# Minibinder designs against protein deglycase

Target, protein deglycase (possibly a single domain of it): MAAKRALVILAKGAEEIETVVPTDLLRRAGITVTVAGLTCKGPVTCSRDVVICPDCSLEDAAKQGPYDVIVLPGGNLGAQNLAEVPQLC

Starting binder: SLEEIARNYYVLQPDGTLVSPTAETLRELARDGAVILLRKGVPPSPEEQVTFQAVHLLNMAFRSPEARREARRHFRRLEAEHPEAVRRFLSYLQ

Co-folded model of the target and the binder:
């Protein structure tokens, strides 16, 4: 019986609570959670200056898809961030 | 891409219903707050649904006093309808 798989997409300026709380609780519930950085795998500075290190880049996480659940934290994670997919790292 | 996500995922609503988004509506929802997306064709178990809903409501509660009141209403309903699943969700907070 395979656990559901979740992807949390983390971008600069994201809400820390909306990133960390789902990750923590879904993992406690037995769901495999990958936190993926939108542009790269390096540290991401969130909306209140908490720095979170993702598990991998979104590009790498997508190779391991599909995912049963996707979490999009609020903040500057709007459509422009997803559509831009910048290679700034 | 948002287009691919919009085709293959539902947006989870605070009341537990699932809505098919467009890429444009998904952009708007992500700006306004956290969005939880569930893959089409892979329905959650009732217990998984409660977990996803409770996580969504918790994120919502931090957004504003109005959002917190709305989240509380939905959580009360969720607890009344699924008391054991809600109790298990709360046990994760230990």
């Amino acid at each position: 019986m395979a656990a559901k798989r979740a992807l949390v997409i983390l971008a600069k300026g994201a809400e820390e609570i909306e990133t960390v709380v789902p990750t923590d609780l879904l993992r406690r519930a037995g769901i495999t959670v990958t936190v993926a950085g939108l542009t790269c795998k390096g540290p991401v500075t969130c909306s209140r200056d908490v720095v979170i290190c993702p598990d991998c880049s979104l590009e790498d996480a997508a190779k391991q898809g599909p995912y049963d659940v996707i979490v999009l934290p609020g903040g500057n994670l709007g459509a422009q961030n997803l559509a831009e997919v910048p290679q700034l790292c | 891409s948002l287009e691919e996500i919009a085709r293959n995922y539902y947006v989870l609503q605070p009341d537990g219903t699932l809505v098919s988004p467009t890429a444009e509506t998904l952009r708007e929802l992500a700006r306004d707050g956290a969005v939880i997306l569930l893959r089409k064709g892979v329905p959650p178990s009732p217990e998984e649904q409660v977990t996803f809903q409770a996580v969504h409501l918790l994120n919502m509660a931090f957004r504003s006093p109005e959002a917190r009141r709305e989240a509380r209403r939905h959580f009360r309903r969720l607890e009344a309808e699924h008391p054991e699943a809600v109790r298990r969700f709360l046990s994760y907070l230990q």

All structures and effects on binding here are computational predictions, not measurements.

## The strand pairing and its surroundings

The first design changed binder Leu38, which lay against target Val69, to Tyr. Predicted affinity held level, and the replacement was not kept. Tyr met the same valine, so the larger ring apparently fitted without adding anything.

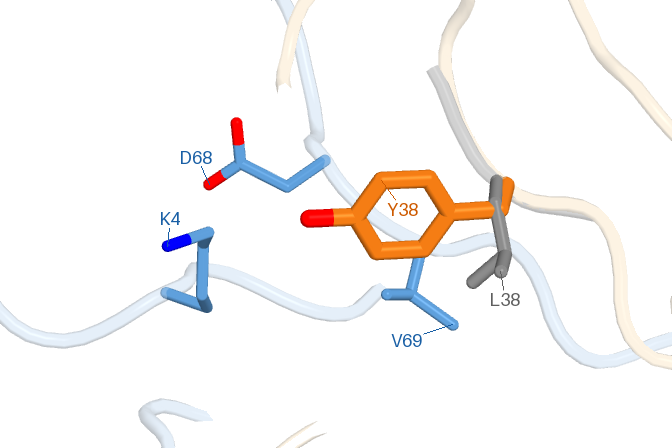
Leu38 to Tyr near target Lys4, Asp68 and Val69, with the old side chain gray, the new one orange and target residues blue. Throughout, dashed lines are the polar contacts of just the one model drawn; the description keeps to bonds found in a majority of the models.

The next design combined Ala30 to Val, Arg39 to Pro and Val55 to Ile. Ala30 had only grazed target Leu72 to Gly75. Arg39 had touched target Pro66 and made a backbone hydrogen bond with Asp68, and Val55 had rested on target Pro22 and Leu25. Predicted affinity rose, and this became the parent sequence. Val30 packed against target Leu72, Ala79 and Leu82, and Ile55 additionally reached target Leu26. Pro39, lacking an amide hydrogen, touched Asp68 without the backbone bond. Extra hydrophobic packing may have outweighed that loss, though no replacement was tested alone.

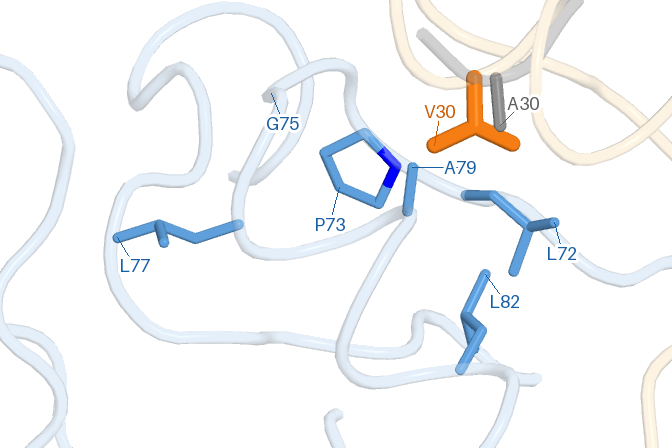
Ala30 to Val, with target Leu72, Leu77, Ala79 and Leu82.

## The target's helical face and the interface edges

Binder Tyr92, which touched target Arg28 and Ala29 and hydrogen-bonded to Arg28 through its backbone, was changed to Arg. By the model, binding was about as likely as before, and Tyr stayed. Arg preserved all these contacts, suggesting that a long side chain could stand in for the ring.

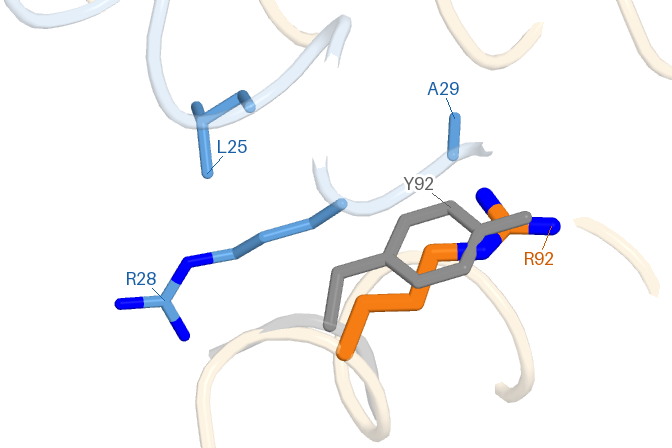
Tyr92 to Arg, with target Leu25, Arg28 and Ala29.

Ala34 to Thr, Pro39 to Arg and Ile55 to Ala came together. Ala34 had touched target Glu18 and bonded to it through the backbone, Pro39 had met target Asp68, and Ile55 had covered target Pro22, Leu25 and Leu26. The design was less likely to bind, by the model, and was dropped. Thr34 added a hydrogen bond to Glu18, and Arg39 made a backbone bond and salt bridge with Asp68, but Ala55 reached only Pro22. The polar gains may not have made up for uncovering the leucines.

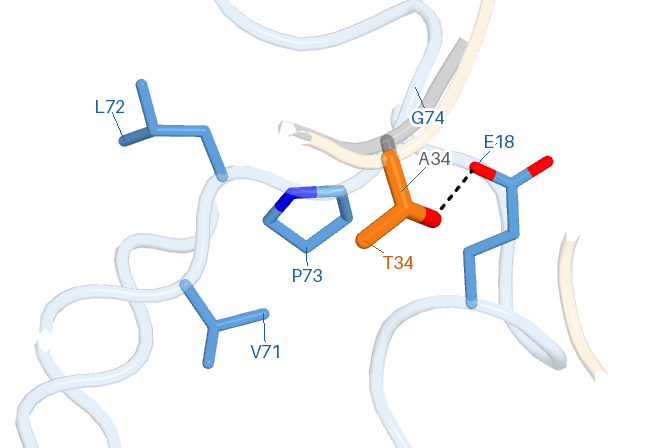
Ala34 to Thr, with target Glu18, Leu72 and Gly74.

Another design carried Leu2 to Trp, Phe62 to Leu and Tyr92 to Glu. Leu2 had brushed target Leu82 and Ala83, Phe62 had sat on target Ile17, and Tyr92 on target Arg28 and Ala29. Predicted affinity fell sharply, ruling the set out. Trp2 packed more closely and Leu62 still met Ile17, but Glu92 retained only its backbone bond. Binder Leu58 and Phe89 also lost target Val21 and Leu25, so thinner coverage of this helix was a plausible cause.

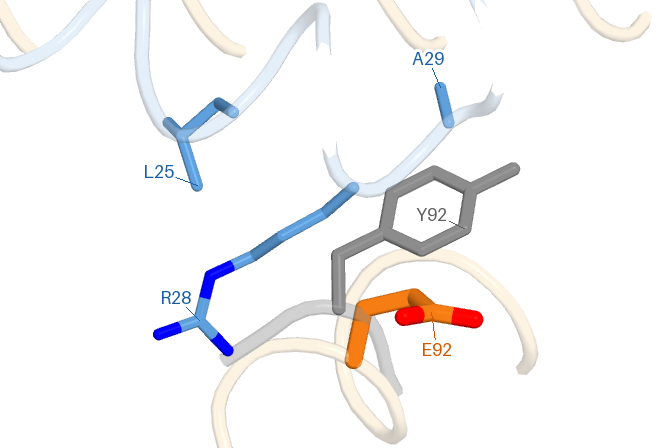
Tyr92 to Glu, with target Leu25, Arg28 and Ala29.

## The paired strand and its charged neighbors

Val35 to Lys was joined by Glu48 to Asp and Arg63 to Lys. Val35 had packed and backbone-paired with target Leu72, Glu48 had touched target Lys4, and Arg63 had formed salt bridges with target Glu15 and Glu18. The model saw little difference, and the parent sequence stood. Lys35 kept the pairing without the packing, Asp48 formed a salt bridge with Lys4, and Lys63 held Glu18. Preserving the backbone bond and the charges at 48 and 63 may have been enough.

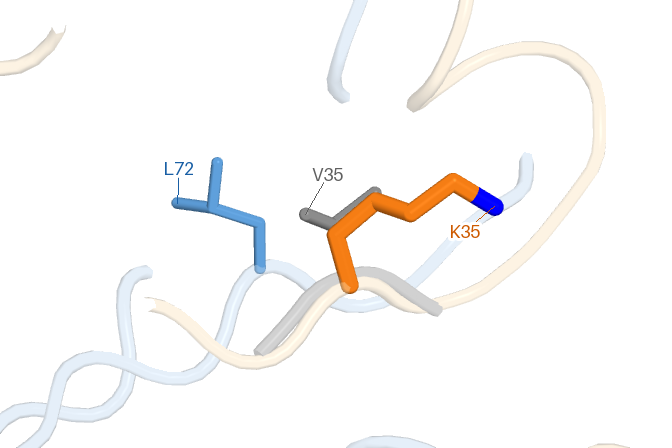
Val35 to Lys beside target Leu72.

Glu48 to Asp appeared again, with Leu37 to Phe and Leu93 to Met. Glu48 had met target Lys4, Leu37 had backbone-paired with target Ile70 and touched Ile70 and Leu72, and Leu93 had rested on target Leu25. Predicted affinity was essentially unchanged, and none was adopted. Phe37 and Met93 reproduced the old contacts and Asp48 paired with Lys4, consistent with like-for-like chemistry being tolerated.

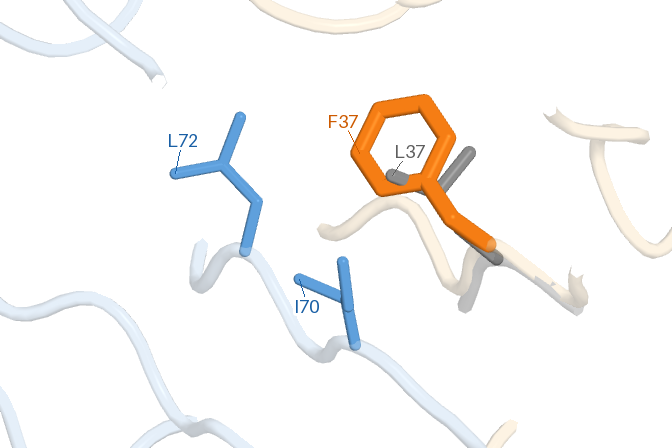
Leu37 to Phe, with target Ile70 and Leu72.

## The binder's third helix

Binder Asn59, lying against target Glu18 and Pro22, was changed to Val by itself. The model made this design more likely to bind, and it became the parent sequence. Val59 kept both contacts and reached target Val21, which binder Leu58 no longer touched, while binder Ile36 gained target Val71. A compact nonpolar group probably suited this largely hydrophobic spot better than an amide, which is costly to bury without hydrogen-bond partners.

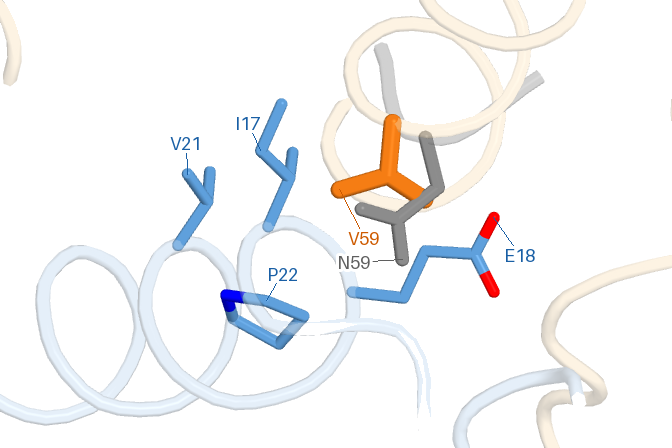
Asn59 to Val, with target Ile17, Glu18, Val21 and Pro22.

Gln53 to Arg altered a binder position with no lasting target contact. Predicted affinity stayed about the same, so Gln remained. Arg found no partner either, which likely explained the indifference.

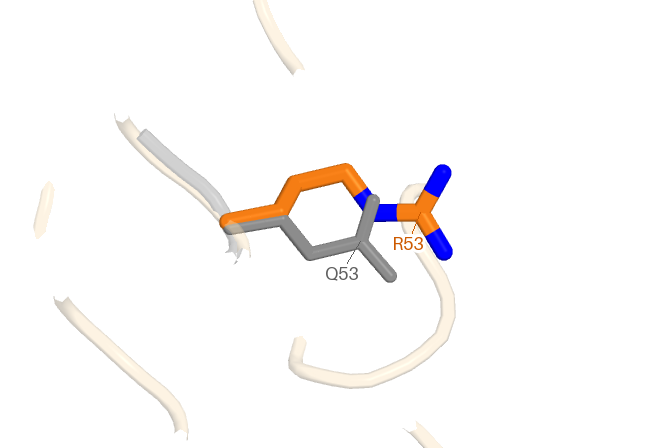
Gln53 to Arg, with no target residue near enough to draw.

## Around target Glu18 and the adjoining strand

One design brought together Gly33 to Tyr, Ala34 to Val and Arg63 to Tyr. Gly33 had skimmed target Glu18, Leu72 and Gly74, Ala34 had touched and backbone-bonded to Glu18, and Arg63 had formed a salt bridge with it. It was far less likely to bind, by the model, and was discarded. Contacts at 33 and 34 were much the same, but Tyr63 made none. Losing the charge pair was a likely contributor, though replacing glycine could also have strained the loop.

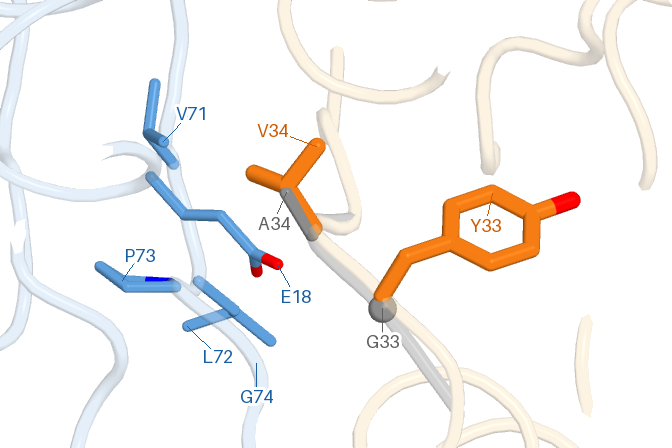
Ala34 to Val and Gly33 to Tyr, with target Glu18, Leu72 and Gly74.

Leu38 to Asn, Val59 to Ile and Arg63 to Met followed. Leu38 had packed on target Val69, Val59 on target Glu18, Val21 and Pro22, and Arg63 had paired with Glu18. A steep fall in predicted affinity left the parent sequence in place. Asn38 lost Val69, Ile59 lost Val21, and uncharged Met63 only grazed Glu18. Any of these losses could have mattered.

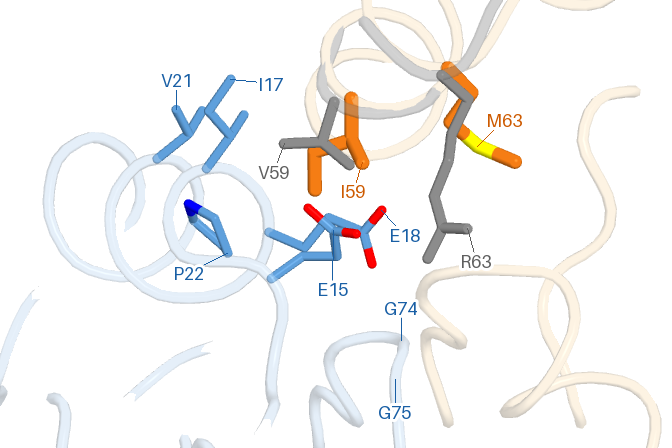
Val59 to Ile and Arg63 to Met, with target Glu18, Val21 and Pro22.

The next design contained Tyr9 to Ile, Leu37 to Phe and Glu48 to Ile. Tyr9 had touched target Ile70, Leu37 had met Ile70 and Leu72, and Glu48 had a salt bridge to target Lys4. Predicted affinity declined, and the design was set aside. Ile9 lost contact and Ile48 could not form the salt bridge. Phe37 kept its contacts and had been tolerated earlier, making the other replacements likelier causes.

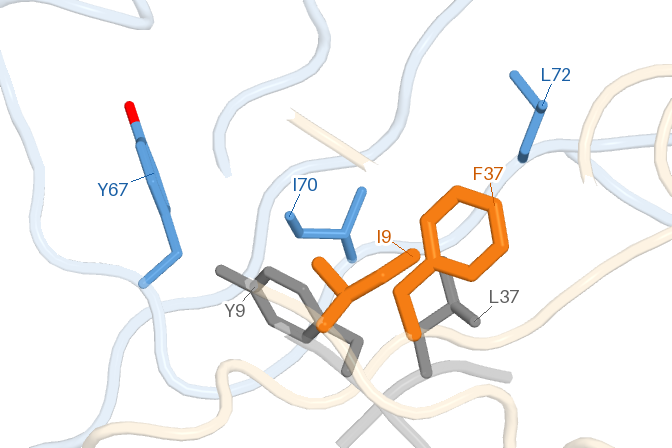
Leu37 to Phe and Tyr9 to Ile, with target Tyr67, Ile70 and Leu72.

Binder Leu26 to Met came with Ile36 to Val and Leu38 to Met. Leu26 had lightly touched target Leu72, while Ile36 and Leu38 had packed against target Val71 and Val69. The model rated binding less likely, and nothing was retained. Met26 remained marginal, and Val36 and Met38 only brushed the target strand, suggesting that packing there had loosened.

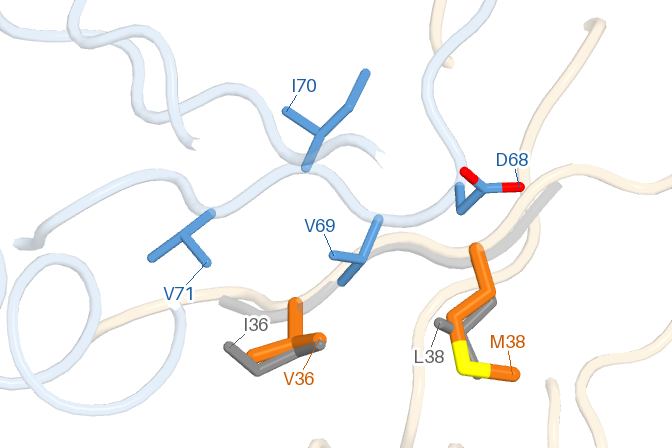
Ile36 to Val and Leu38 to Met, with target Asp68, Val69, Ile70 and Val71.

Pro39 to Met, Val59 to Trp and Arg63 to His were tried together. Pro39 had touched target Asp68, Val59 had nestled among target Glu18, Val21 and Pro22, and Arg63 had paired with Glu18. Predicted affinity dropped heavily, and the parent sequence stayed. Met39 restored the backbone bond to Asp68, Trp59 traded Val21 for target Val71, and His63 lost contact. Binder Ala34, Val35 and Ile36 also lost interactions, so the bulky indole may have crowded the strand pairing, compounding the missing salt bridge.

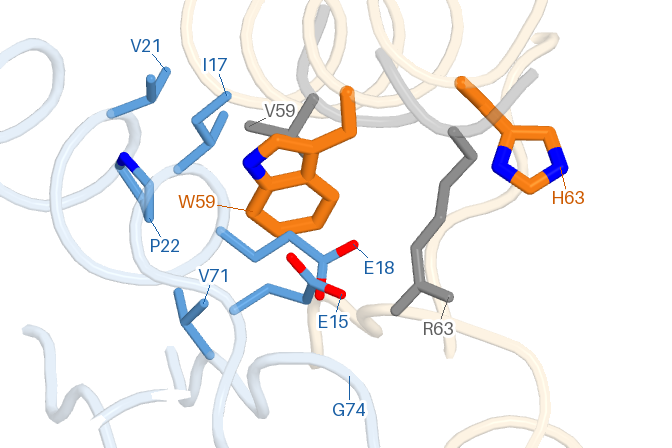
Val59 to Trp and Arg63 to His, with target Glu18, Val21, Pro22 and Val71.

## Hydrophobic patches and the binder's loop

A further design made Gly33 to Asp, Phe52 to Leu and Leu93 to Glu. Gly33 had sat loosely near target Glu18, Phe52 had spanned target Leu26, Ile31 and Val69, and Leu93 had covered target Leu25. Binding became much less likely, by the model, and the set was rejected. Leu52 reached only Val69, Glu93 made no steady contact, and Asp33 put an acid near Glu18. Lost hydrophobic burial and charge repulsion were both plausible reasons.

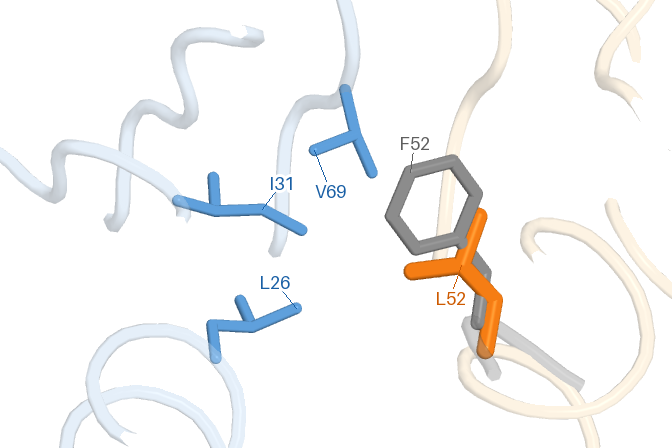
Phe52 to Leu, with target Leu26, Ile31 and Val69.

Val30 to Ala was combined with Leu38 to Phe and Phe62 to Leu. In the parent sequence, Val30 had packed on target Leu72 and Leu77 and backbone-bonded to Gly75, Leu38 had met target Val69, and Phe62 target Ile17. Predicted affinity fell a long way, and none was carried forward. Ala30 kept only the backbone bond, while Phe38 and Leu62 kept their partners. Lost packing at 30 was the clearest change, although Leu62 had also featured in an earlier large fall.

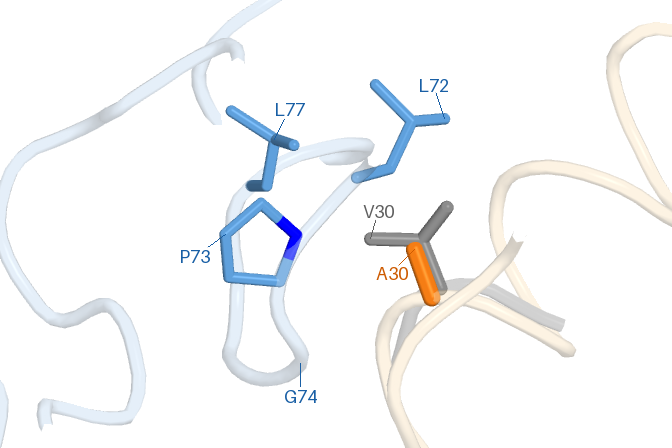
Val30 to Ala, with target Leu72, Pro73, Gly74 and Leu77.

Ala34 to Ser, Pro39 to Arg and Arg87 to Glu shared a design. Ala34 had contacted target Glu18, Pro39 had touched target Asp68, and Arg87 had no regular partner. Predicted affinity went down, so the parent sequence remained. Ser34 added hydrogen bonds to Glu18 and the backbone of target Gly74, and Arg39 regained the Asp68 backbone bond, while Glu87 made no contact. However, binder Arg63 lost its salt bridge, perhaps because the new hydroxyl competed for Glu18.

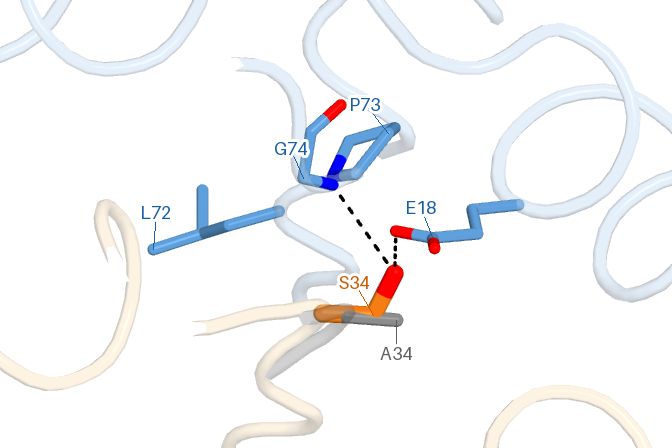
Ala34 to Ser, with target Glu18, Leu72, Pro73 and Gly74.

## The binder's aromatic residues and second helix

Phe62 to Tyr, Phe89 to Glu and Tyr92 to Phe changed residues that had touched target Ile17, Leu25, and Arg28 with Ala29, respectively. The model found this design far less likely to bind, and it was not kept. Tyr62 gained hydrogen bonds to target Glu15 and Glu18, but Glu89 left Leu25, and Phe92 moved onto that leucine, giving up Arg28 and Ala29. A charge at a hydrophobic contact may have displaced the binder's last helix.

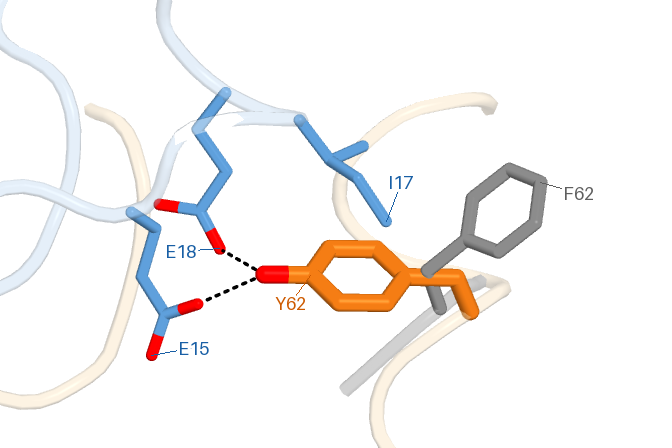
Phe62 to Tyr, with target Glu15, Ile17 and Glu18.

Binder Asp32, which had no steady target contact, was changed to Arg. Predicted affinity hardly moved, and Asp was retained. Arg also stayed clear of the target, so the reversed charge probably had little to act on.

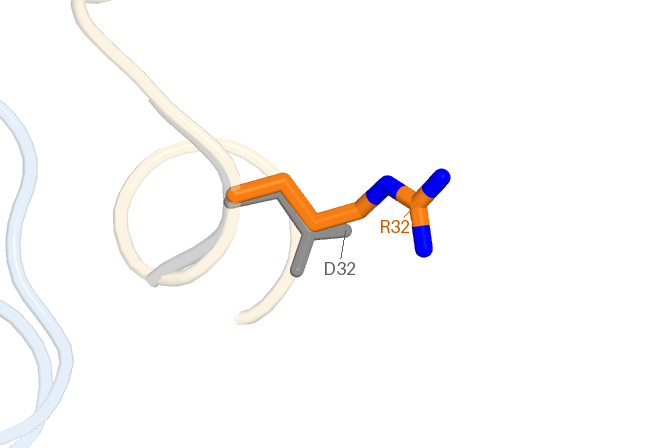
Asp32 to Arg, with no target residue close enough to show.

## What the target wants

The best design carried Ala30 to Val, Arg39 to Pro, Val55 to Ile and Asn59 to Val. It was predicted far more likely to bind than the start, with a confidently modelled interface.

Final binder: SLEEIARNYYVLQPDGTLVSPTAETLRELVRDGAVILLPKGVPPSPEEQVTFQAIHLLVMAFRSPEARREARRHFRRLEAEHPEAVRRFLSYLQ

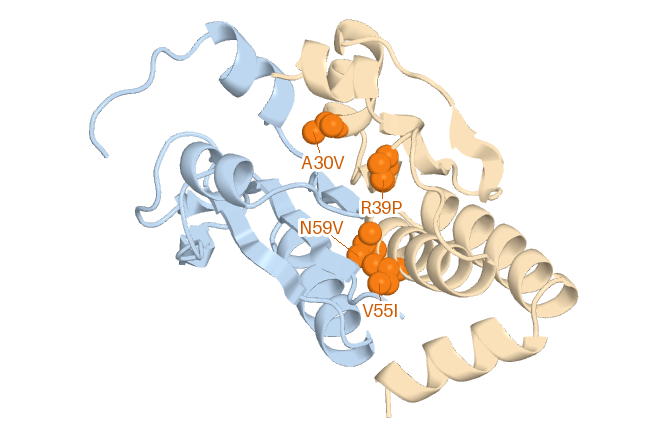
The final complex, with the target pale blue, the binder pale orange and side chains that differ from the start as orange spheres.

The predictions favored a binder strand paired through positions 35 and 37 with target Leu72 and Ile70, with Ile36 and Leu38 against target Val71 and Val69 and Val30 covering target Leu72 and Leu77. On the target's helical face, they favored snug hydrophobic side chains: Phe52, Ile55, Val59, Phe62, Phe89 and Leu93. Only Val59 was shown to help on its own, and the evidence for the others came from combined replacements.

Around these, the model preferred Arg or Lys at 63 for target Glu18, an acid at 48 for target Lys4, Tyr or Arg at 92, and a small Gly33–Ala34 loop. Positions 32 and 53 tolerated Arg without benefit. The predictions argued against shrinking the hydrophobic anchors, putting acids against target Leu25, enlarging position 59 and removing the positive charge at 63. Extra hydrogen bonds did not rescue designs that gave up packing or the Glu18 salt bridge.